# Recognition of a muconolactone isomerase domain by a minibinder

The target was a muconolactone isomerase domain-containing protein from the bacterial family Intrasporangiaceae, and the sequence used may represent a single domain of it.

Target sequence: MKVLAISSNIGDTSALLADEAAEVDDLVRRGIALQVLVKADWSGAALLLEVPDLETARATVVALPIAAHGLTRFELTPVVEVPTPGSGDAGRAAEPRGHAG

Starting sequence of the 63-residue minibinder: SREEIMKRLAEAAAASGVISKEEMEAILRELEESGRGPSDKNMEGMIAFFDYYRKKREAEANQ

Structure prediction before any mutation:
């Protein structure tokens, strides 16, 4: 199932941003994070997850460094992906877009 | 200085390949003008974030 995970930072994440990038990149390599977006004001992030269930999605995001330090909250919403022109353009869709919670 | 760290951030973003220097500068300008500009400490974290992706690109190029 696909889950949209949106974070909202509730503390200072500055010291964890590089560690967060590394862990999110690991999720991408494992096929768990299909897309990674960072809010342009760096107040949070959005992850599109491919997971078996919502419990697995929650376990995944709470283990990330920023959430594990209590510095962000994730909201999880199961979603259905609607096909769009160009949605199969994996090179651009896989490009890291600076993801830190 | 804040101006120097903003310059370093835009250069780190460009070197990372995640976003162009011009686009990062435009985002920072929009945030500054709206009073939502990142703190100097937060910009140091953002530089470290972009440095992760730069190092990843360099490692891949050396393989």
């Amino acid at each position: 199932m696909k889950v949209l995970a949106i974070s909202s930072n509730i503390g200072d994440t500055s010291a964890l941003l590089a560690d967060e990038a590394a862990e999110v990149d690991d999720l991408v390599r494992r096929g768990i994070a299909l897309q990674v977006l960072v809010k342009a004001d760096w107040s949070g992030a959005a992850l599109l997850l491919e997971v078996p269930d919502l419990e697995t999605a929650r376990a995944t995001v709470v283990a990330l460094p920023i959430a594990a330090h209590g510095l962000t909250r994730f909201e999880l919403t199961p979603v259905v992906e609607v096909p769009t022109p160009g949605s199969g353009d994996a090179g651009r869709a896989a490009e890291p877009r600076g993801h830190a919670g | 200085s804040r101006e120097e760290i903003m310059k370093r951030l835009a250069e780190a973003a460009a070197a990372s390949g995640v976003i162009s220097k011009e686009e990062m500068e435009a985002i920072l300008r929009e945030l500054e003008e709206s009073g939502r500009g990142p703190s100097d400490k937060n910009m140091e974290g953002m530089i470290a974030f972009f440095d992760y992706y730069r190092k990843k690109r360099e490692a891949e190029a050396n393989q």

The site on the target took in a helical stretch (Ser14, Leu17, Ala18, Ala21, Ala22 and Asp25), the strand residue Val38, and loop residues in three groups: Asp12 and Thr13; Ala40, Asp41 and Trp42; and Glu95, Arg97 and His99.

All structures and binding effects described here are computed estimates, which only experiment could confirm. Each design was made from the running best and compared with it, beginning with the starting sequence.

## N42M

Asn42 lay in the binder's third helix and had no assignable contacts, because the starting design could not be placed reliably on the target. With N42M, predicted binding improved greatly, and this design became the running best.

The complex now had a defined arrangement, with the binder's Met42 resting against target Ser14. Exchanging a short polar amide for a flexible, nonpolar side chain probably helped the helix settle there.

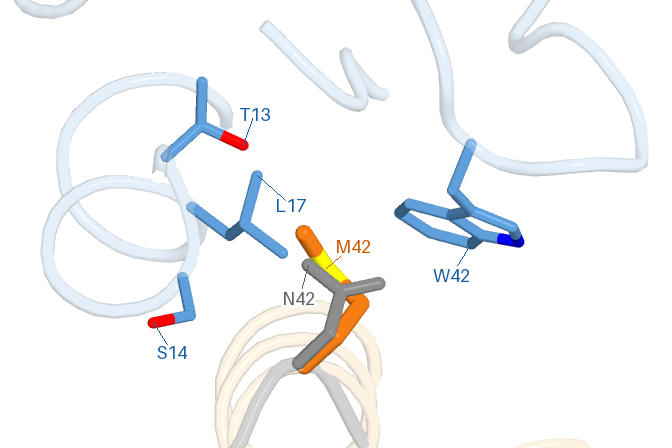
N42M near target Thr13, Ser14, Leu17 and Trp42, with the old side chain in gray, the new one in orange and target residues in blue. Throughout, dashed lines are the polar contacts of just the one model drawn; the text goes by what most predictions agree on, which may be fewer bonds.

## Y52L

The binder's Tyr52, also in the third helix, lay against target Ala21, Ala22 and Asp25 and hydrogen-bonded to the aspartate. The prediction for Y52L was a large loss, and the substitution was dropped.

No dependable binding position remained. Small alanines leave room for a flat ring against a helix, and leucine presumably could neither cover that surface as well nor supply the hydrogen bond.

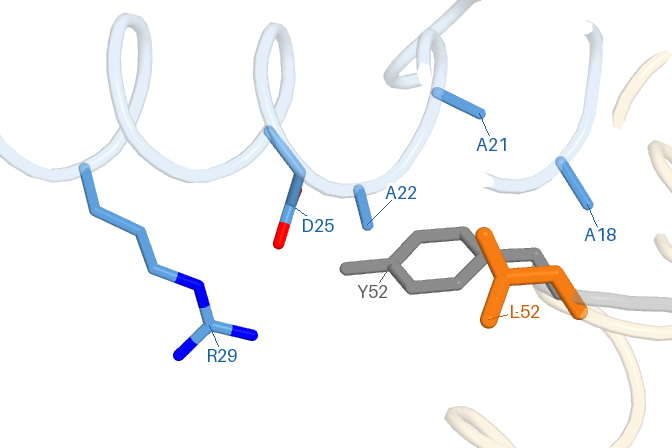
Y52L beside target Ala21, Ala22 and Asp25.

## F49H + Y52F + Y53S

Three aromatic residues of the binder's third helix changed together. Phe49 touched target Leu17, Ala21, Trp42 and the stretch from Arg97 to His99. Tyr52 had its bond to Asp25, while Tyr53 met Ala21 and hydrogen-bonded to the backbone of Gly98. The sequence containing these substitutions was predicted to bind far more loosely and was set aside.

Its placement became uncertain. A more polar ring, a missing hydroxyl and a much shortened side chain could each have contributed.

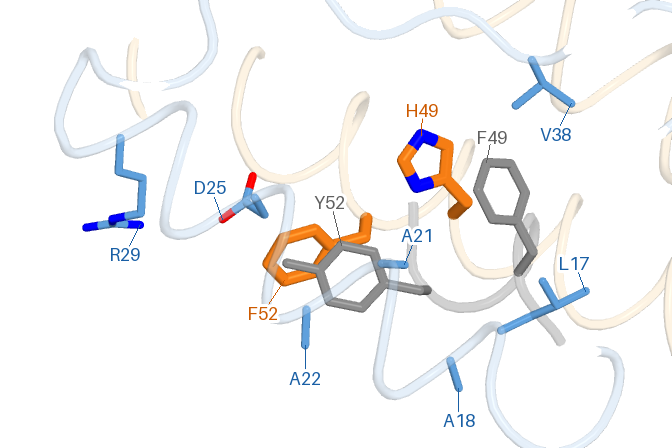
F49H and Y52F with target Leu17, Ala21, Ala22 and Asp25.

## R36M + K41Q + A59E

The binder's loop residue Arg36 formed a salt bridge with target Asp41, and Lys41 in its third helix formed another with target Asp12. Ala59, farther along that helix, had no lasting contact. Modelled binding suffered with this combination, which was not kept.

Met36 still touched Asp41, Gln41 hydrogen-bonded to Asp12 and Ser14, and Glu59 remained unengaged. The binder's Ile27 also lost contact with target Ala40. Neutral contacts may have been poor compensation for the salt bridges, although no single substitution could be blamed.

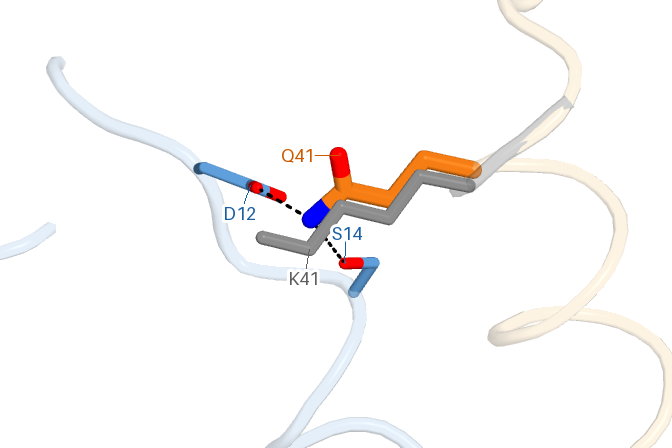
K41Q next to target Asp12 and Ser14.

## L31K + K41T + A48V

Leu31, in the binder's second helix, leaned on target Asp41. In the third helix, Lys41 paired with target Asp12 and Ala48 grazed target Ala18. The computed result was a large loss, leaving the running best unchanged.

The model no longer settled on a binding arrangement. Threonine could not preserve the salt bridge, and valine is less suited to helices than alanine, but their effects could not be separated from that of the new charge at position 31.

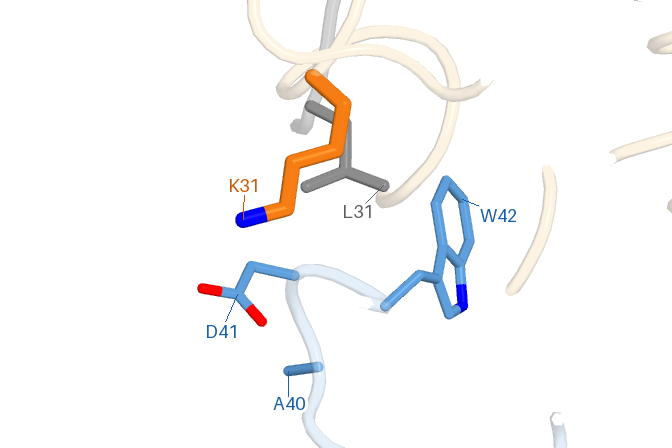
L31K near target Ala40, Asp41 and Trp42.

## M42L + M46F + Y52S

Along the binder's third helix, Met42 contacted target Ser14, Met46 contacted Trp42, and Tyr52 covered Ala21, Ala22 and Asp25. This sequence was expected to bind much more weakly and was discarded.

It could not be positioned with confidence. Removing the Tyr52 ring was a plausible sufficient cause, given Y52L, so the design said little about either methionine replacement.

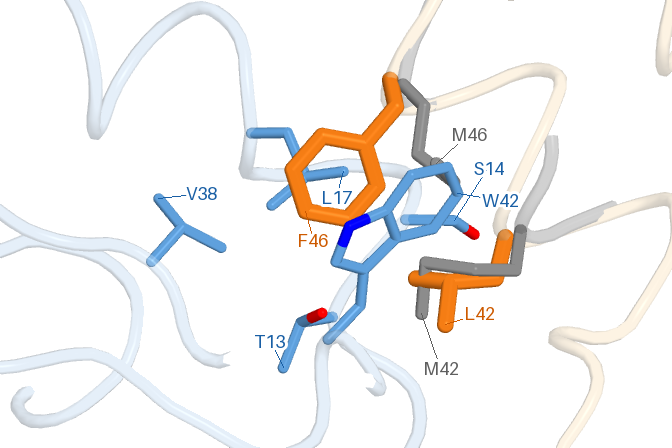
M46F and M42L with target Ser14, Leu17 and Trp42.

## F49L

The binder's Phe49 reached from target Leu17 and Ala21 to Trp42 and the Arg97 to His99 loop. With F49L, predicted binding fell sharply, so phenylalanine stayed.

Leu49 retained Leu17 and Trp42 but lost Ala21 and the Arg97 to His99 stretch. Nonpolar character alone was evidently insufficient, and the position seemed to need the breadth of a ring.

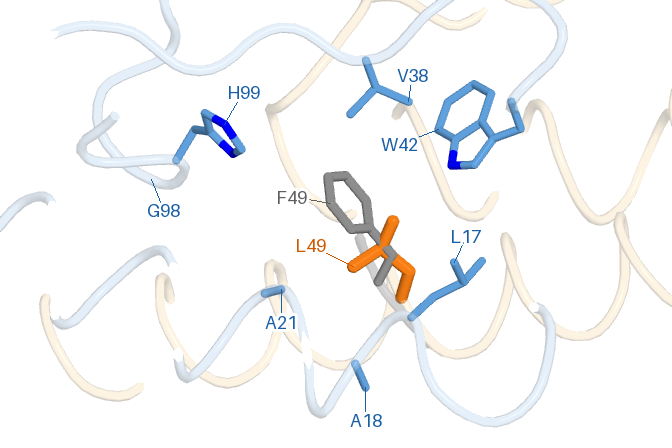
F49L among target Leu17, Ala21, Trp42, Gly98 and His99.

## F50L

Phe50, the next residue in the binder's third helix, touched only target Trp42. The prediction for F50L was a large loss, and it was not adopted.

Leu50 made no persistent contact with the target. The larger aromatic side chain was probably needed to reach the tryptophan's indole ring, showing how much a residue with a single partner can matter.

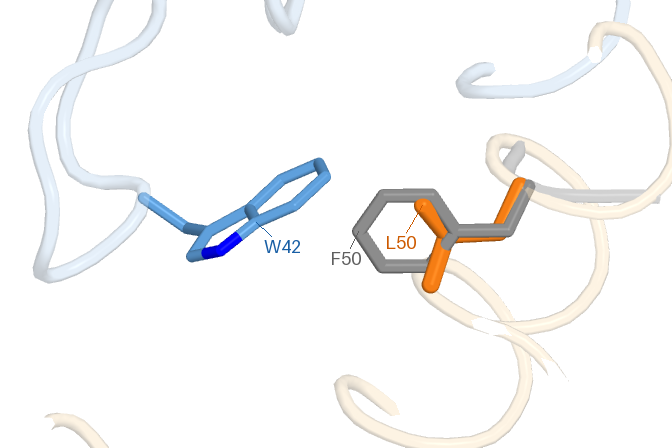
F50L beside target Trp42.

## F49I

This substitution put isoleucine in place of the binder's Phe49, between target Leu17, Ala21, Trp42 and the Arg97 to His99 loop. The resulting sequence bound far more loosely in the model and was rejected.

No reliable complex emerged. Isoleucine lacks a ring, as leucine does, and its branching close to the backbone may have made the fit poorer still.

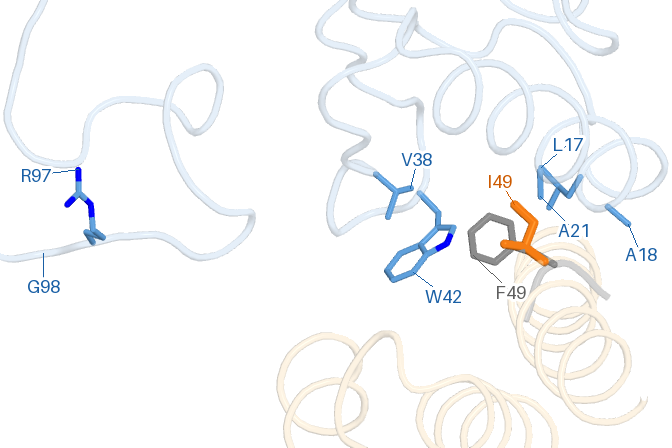
F49I among target Leu17, Ala21, Trp42 and Arg97.

## F49Y

Here a hydroxyl was added to the binder's Phe49 ring, whose neighbours included target Leu17, Ala21, Trp42 and the Arg97 to His99 loop. Predicted binding improved, and the design, now carrying N42M + F49Y, became the running best.

Tyr49 kept most of the ring contacts and hydrogen-bonded to the backbone of Arg97, Gly98 and His99. Loops often leave backbone groups free to pair, so the gain likely came from meeting them without giving up aromatic packing.

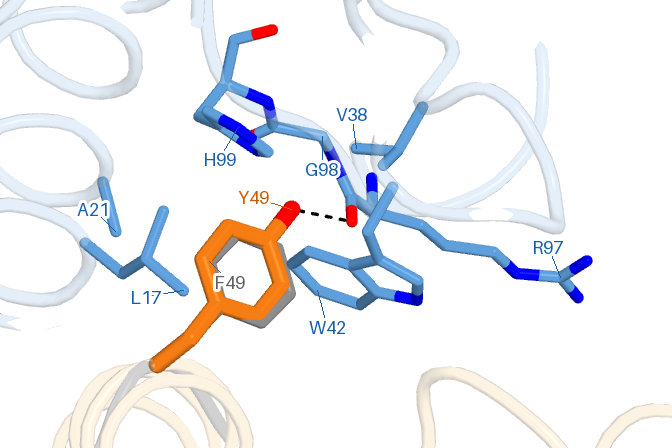
F49Y with target Leu17, Ala21, Trp42, Arg97, Gly98 and His99.

## R36M + G37P + Y53L

In the binder's loop, Arg36 paired with target Asp41, while Gly37 had no regular partner. Tyr53 in the third helix now lay against target Pro96 and Arg97. The computed outcome was a large loss, and none of the substitutions was retained.

The binder's position became indeterminate. The design had removed a salt bridge, restricted a flexible loop with proline and deleted a ring, any of which might have been responsible.

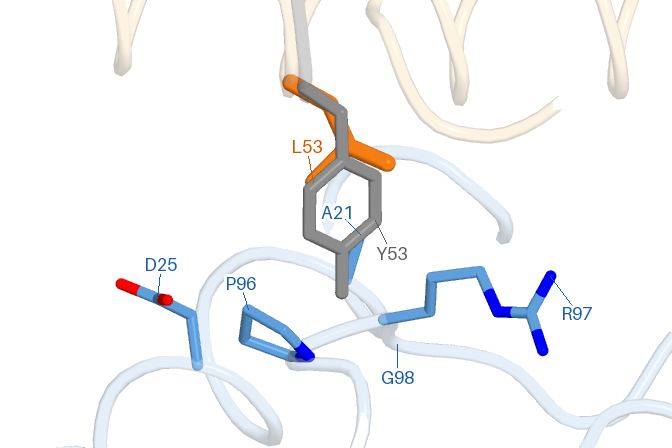
Y53L near target Ala21, Pro96 and Arg97.

## Y52R

The binder's Tyr52 still covered target Ala21 and Ala22 and hydrogen-bonded to Asp25. The sequence containing Y52R was predicted to bind much more loosely, so tyrosine remained.

The complex lost its defined arrangement. Arginine can pair with aspartate in principle, but it apparently could not replace a rigid ring over the alanines. Taken with Y52L, this suggested that neither nonpolar bulk nor a complementary charge was enough alone.

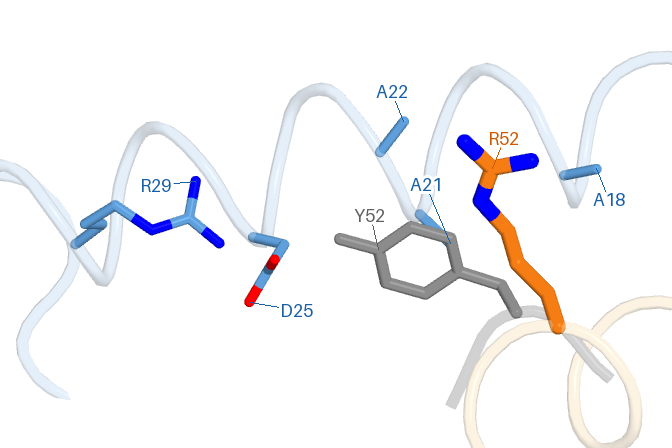
Y52R beside target Ala21, Ala22 and Asp25.

## R36F

The contribution of the binder's Arg36 to the interface was its salt bridge with target Asp41. With R36F, modelled binding suffered badly, and the running best stood.

Phe36 found no stable partner, although the binder's Lys41 gained packing against target Asp12. A phenyl ring offers little to a carboxylate, and this isolated substitution supported the inference that charge pairing mattered at position 36.

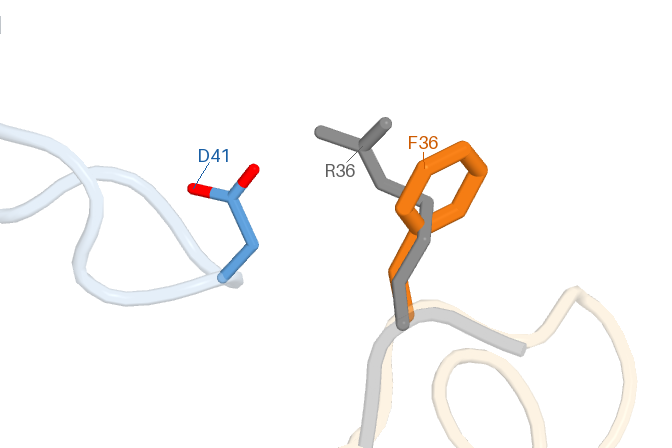
R36F near target Asp41.

## L31M + A48L + Y49R

The binder's Leu31 touched target Asp41, Ala48 brushed Ala18, and Tyr49 combined contacts at Leu17, Ala21 and Trp42 with hydrogen bonds to the loop backbone. The prediction was a large loss, and the combination was abandoned.

No trustworthy placement was found. A charged arginine in the largely nonpolar surroundings of position 49 was a likely cause, though the other substitutions may have added to it.

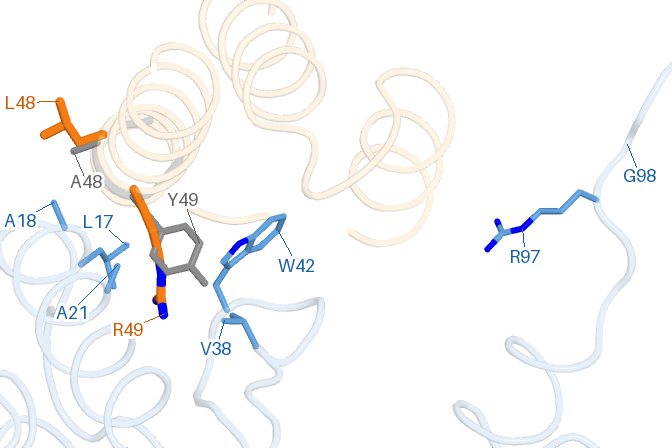
Y49R and A48L with target Leu17, Ala18, Ala21 and Trp42.

## M46W + Y49M + Y52H

In the binder's third helix, Met46 and Tyr49 both met target Trp42, with Tyr49 also reaching Leu17, Ala21 and the Arg97 to His99 loop. Tyr52 spanned Ala21, Ala22 and Asp25. This sequence was computed to bind far less tightly and was not carried forward.

Its binding mode was unresolved. Both tyrosines occupied positions already sensitive to single substitutions, so tryptophan at position 46 could not be judged separately.

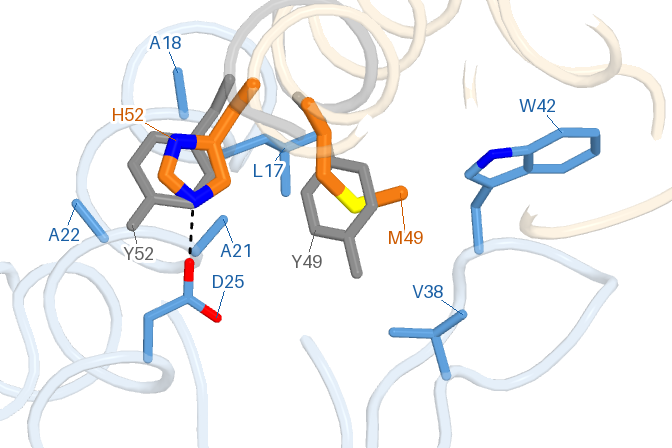
Y49M and Y52H with target Leu17, Ala21, Ala22, Asp25 and Trp42.

## V18L + I27Q + M46I

Val18, in a binder loop, contacted target Arg97. Ile27 in the second helix met target Ala40, and Met46 in the third met Trp42. Predicted binding improved, and all three substitutions joined the running best.

Leu18 only skimmed Glu95 and His99, Gln27 lightly touched Ala40, and Ile46 stayed against Trp42. The binder's Met42 additionally reached target Leu17. A closer fit of the third helix might account for the gain, but no one substitution could take the credit.

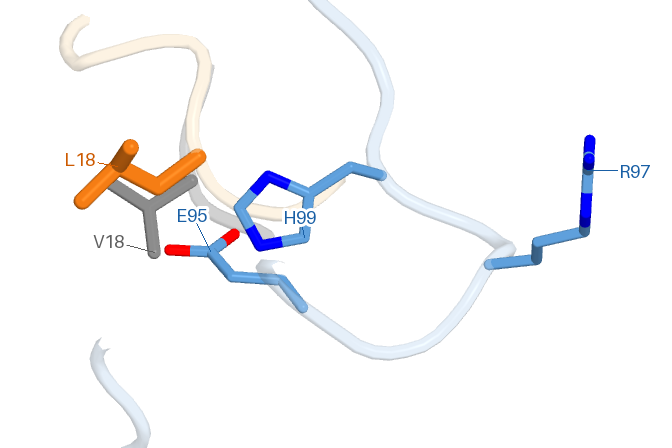
V18L near target Glu95, Arg97 and His99.

## L18S

The binder's Leu18 made only glancing contact with target Glu95 and His99. The prediction for L18S was a large loss, and leucine was kept.

Ser18 made similarly faint contact with His99 and Gly101, so the contacts did not explain the size of the effect. Leucine may have supported the binder's own fold.

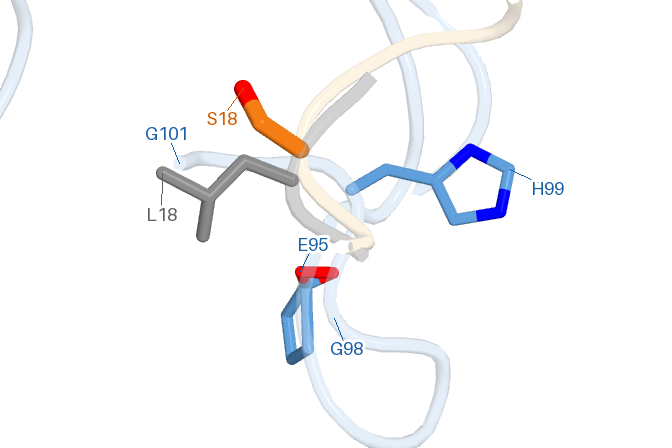
L18S near target Glu95, His99 and Gly101.

## The final design

The best design overall carried V18L + I27Q + N42M + M46I + F49Y. It had a confidently modelled interface and was predicted to bind far better than the starting sequence.

Final sequence: SREEIMKRLAEAAAASGLISKEEMEAQLRELEESGRGPSDKMMEGIIAYFDYYRKKREAEANQ

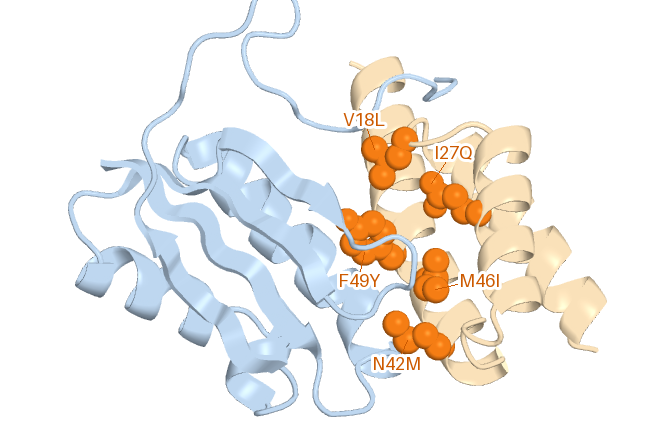
The final complex, with the target in pale blue, the binder in pale orange and side chains that differ from the start as orange spheres.

## What the predictions favor for this target

The predictions favored an aromatic face on the binder's third helix. Tyr49 lay against target Leu17, Ala21 and Trp42, Phe50 against Trp42, and Tyr53 against Ala21, while Tyr52 covered Ala21 and Ala22 and hydrogen-bonded to Asp25. Tyrosine was preferred to phenylalanine at position 49, although its bonds to the loop backbone were not seen in the final model. Nonpolar side chains completed this face, with Met42 against target Ser14 and Leu17, and Ile46 against Trp42.

Around these contacts, the favored design set positive charges opposite the target's aspartates: Arg36 with Asp41, Lys41 with Asp12, and Lys56 with Asp25. Only Arg36 was tested alone, and Lys56 was never varied. The binder's Leu31 added contact at target Asp41.

The substitutions to avoid, according to the predictions, were aliphatic replacements for the rings at binder positions 49, 50 and 52, arginine at 52, phenylalanine in place of the charge at 36, and small polar residues in place of Met42 or Leu18.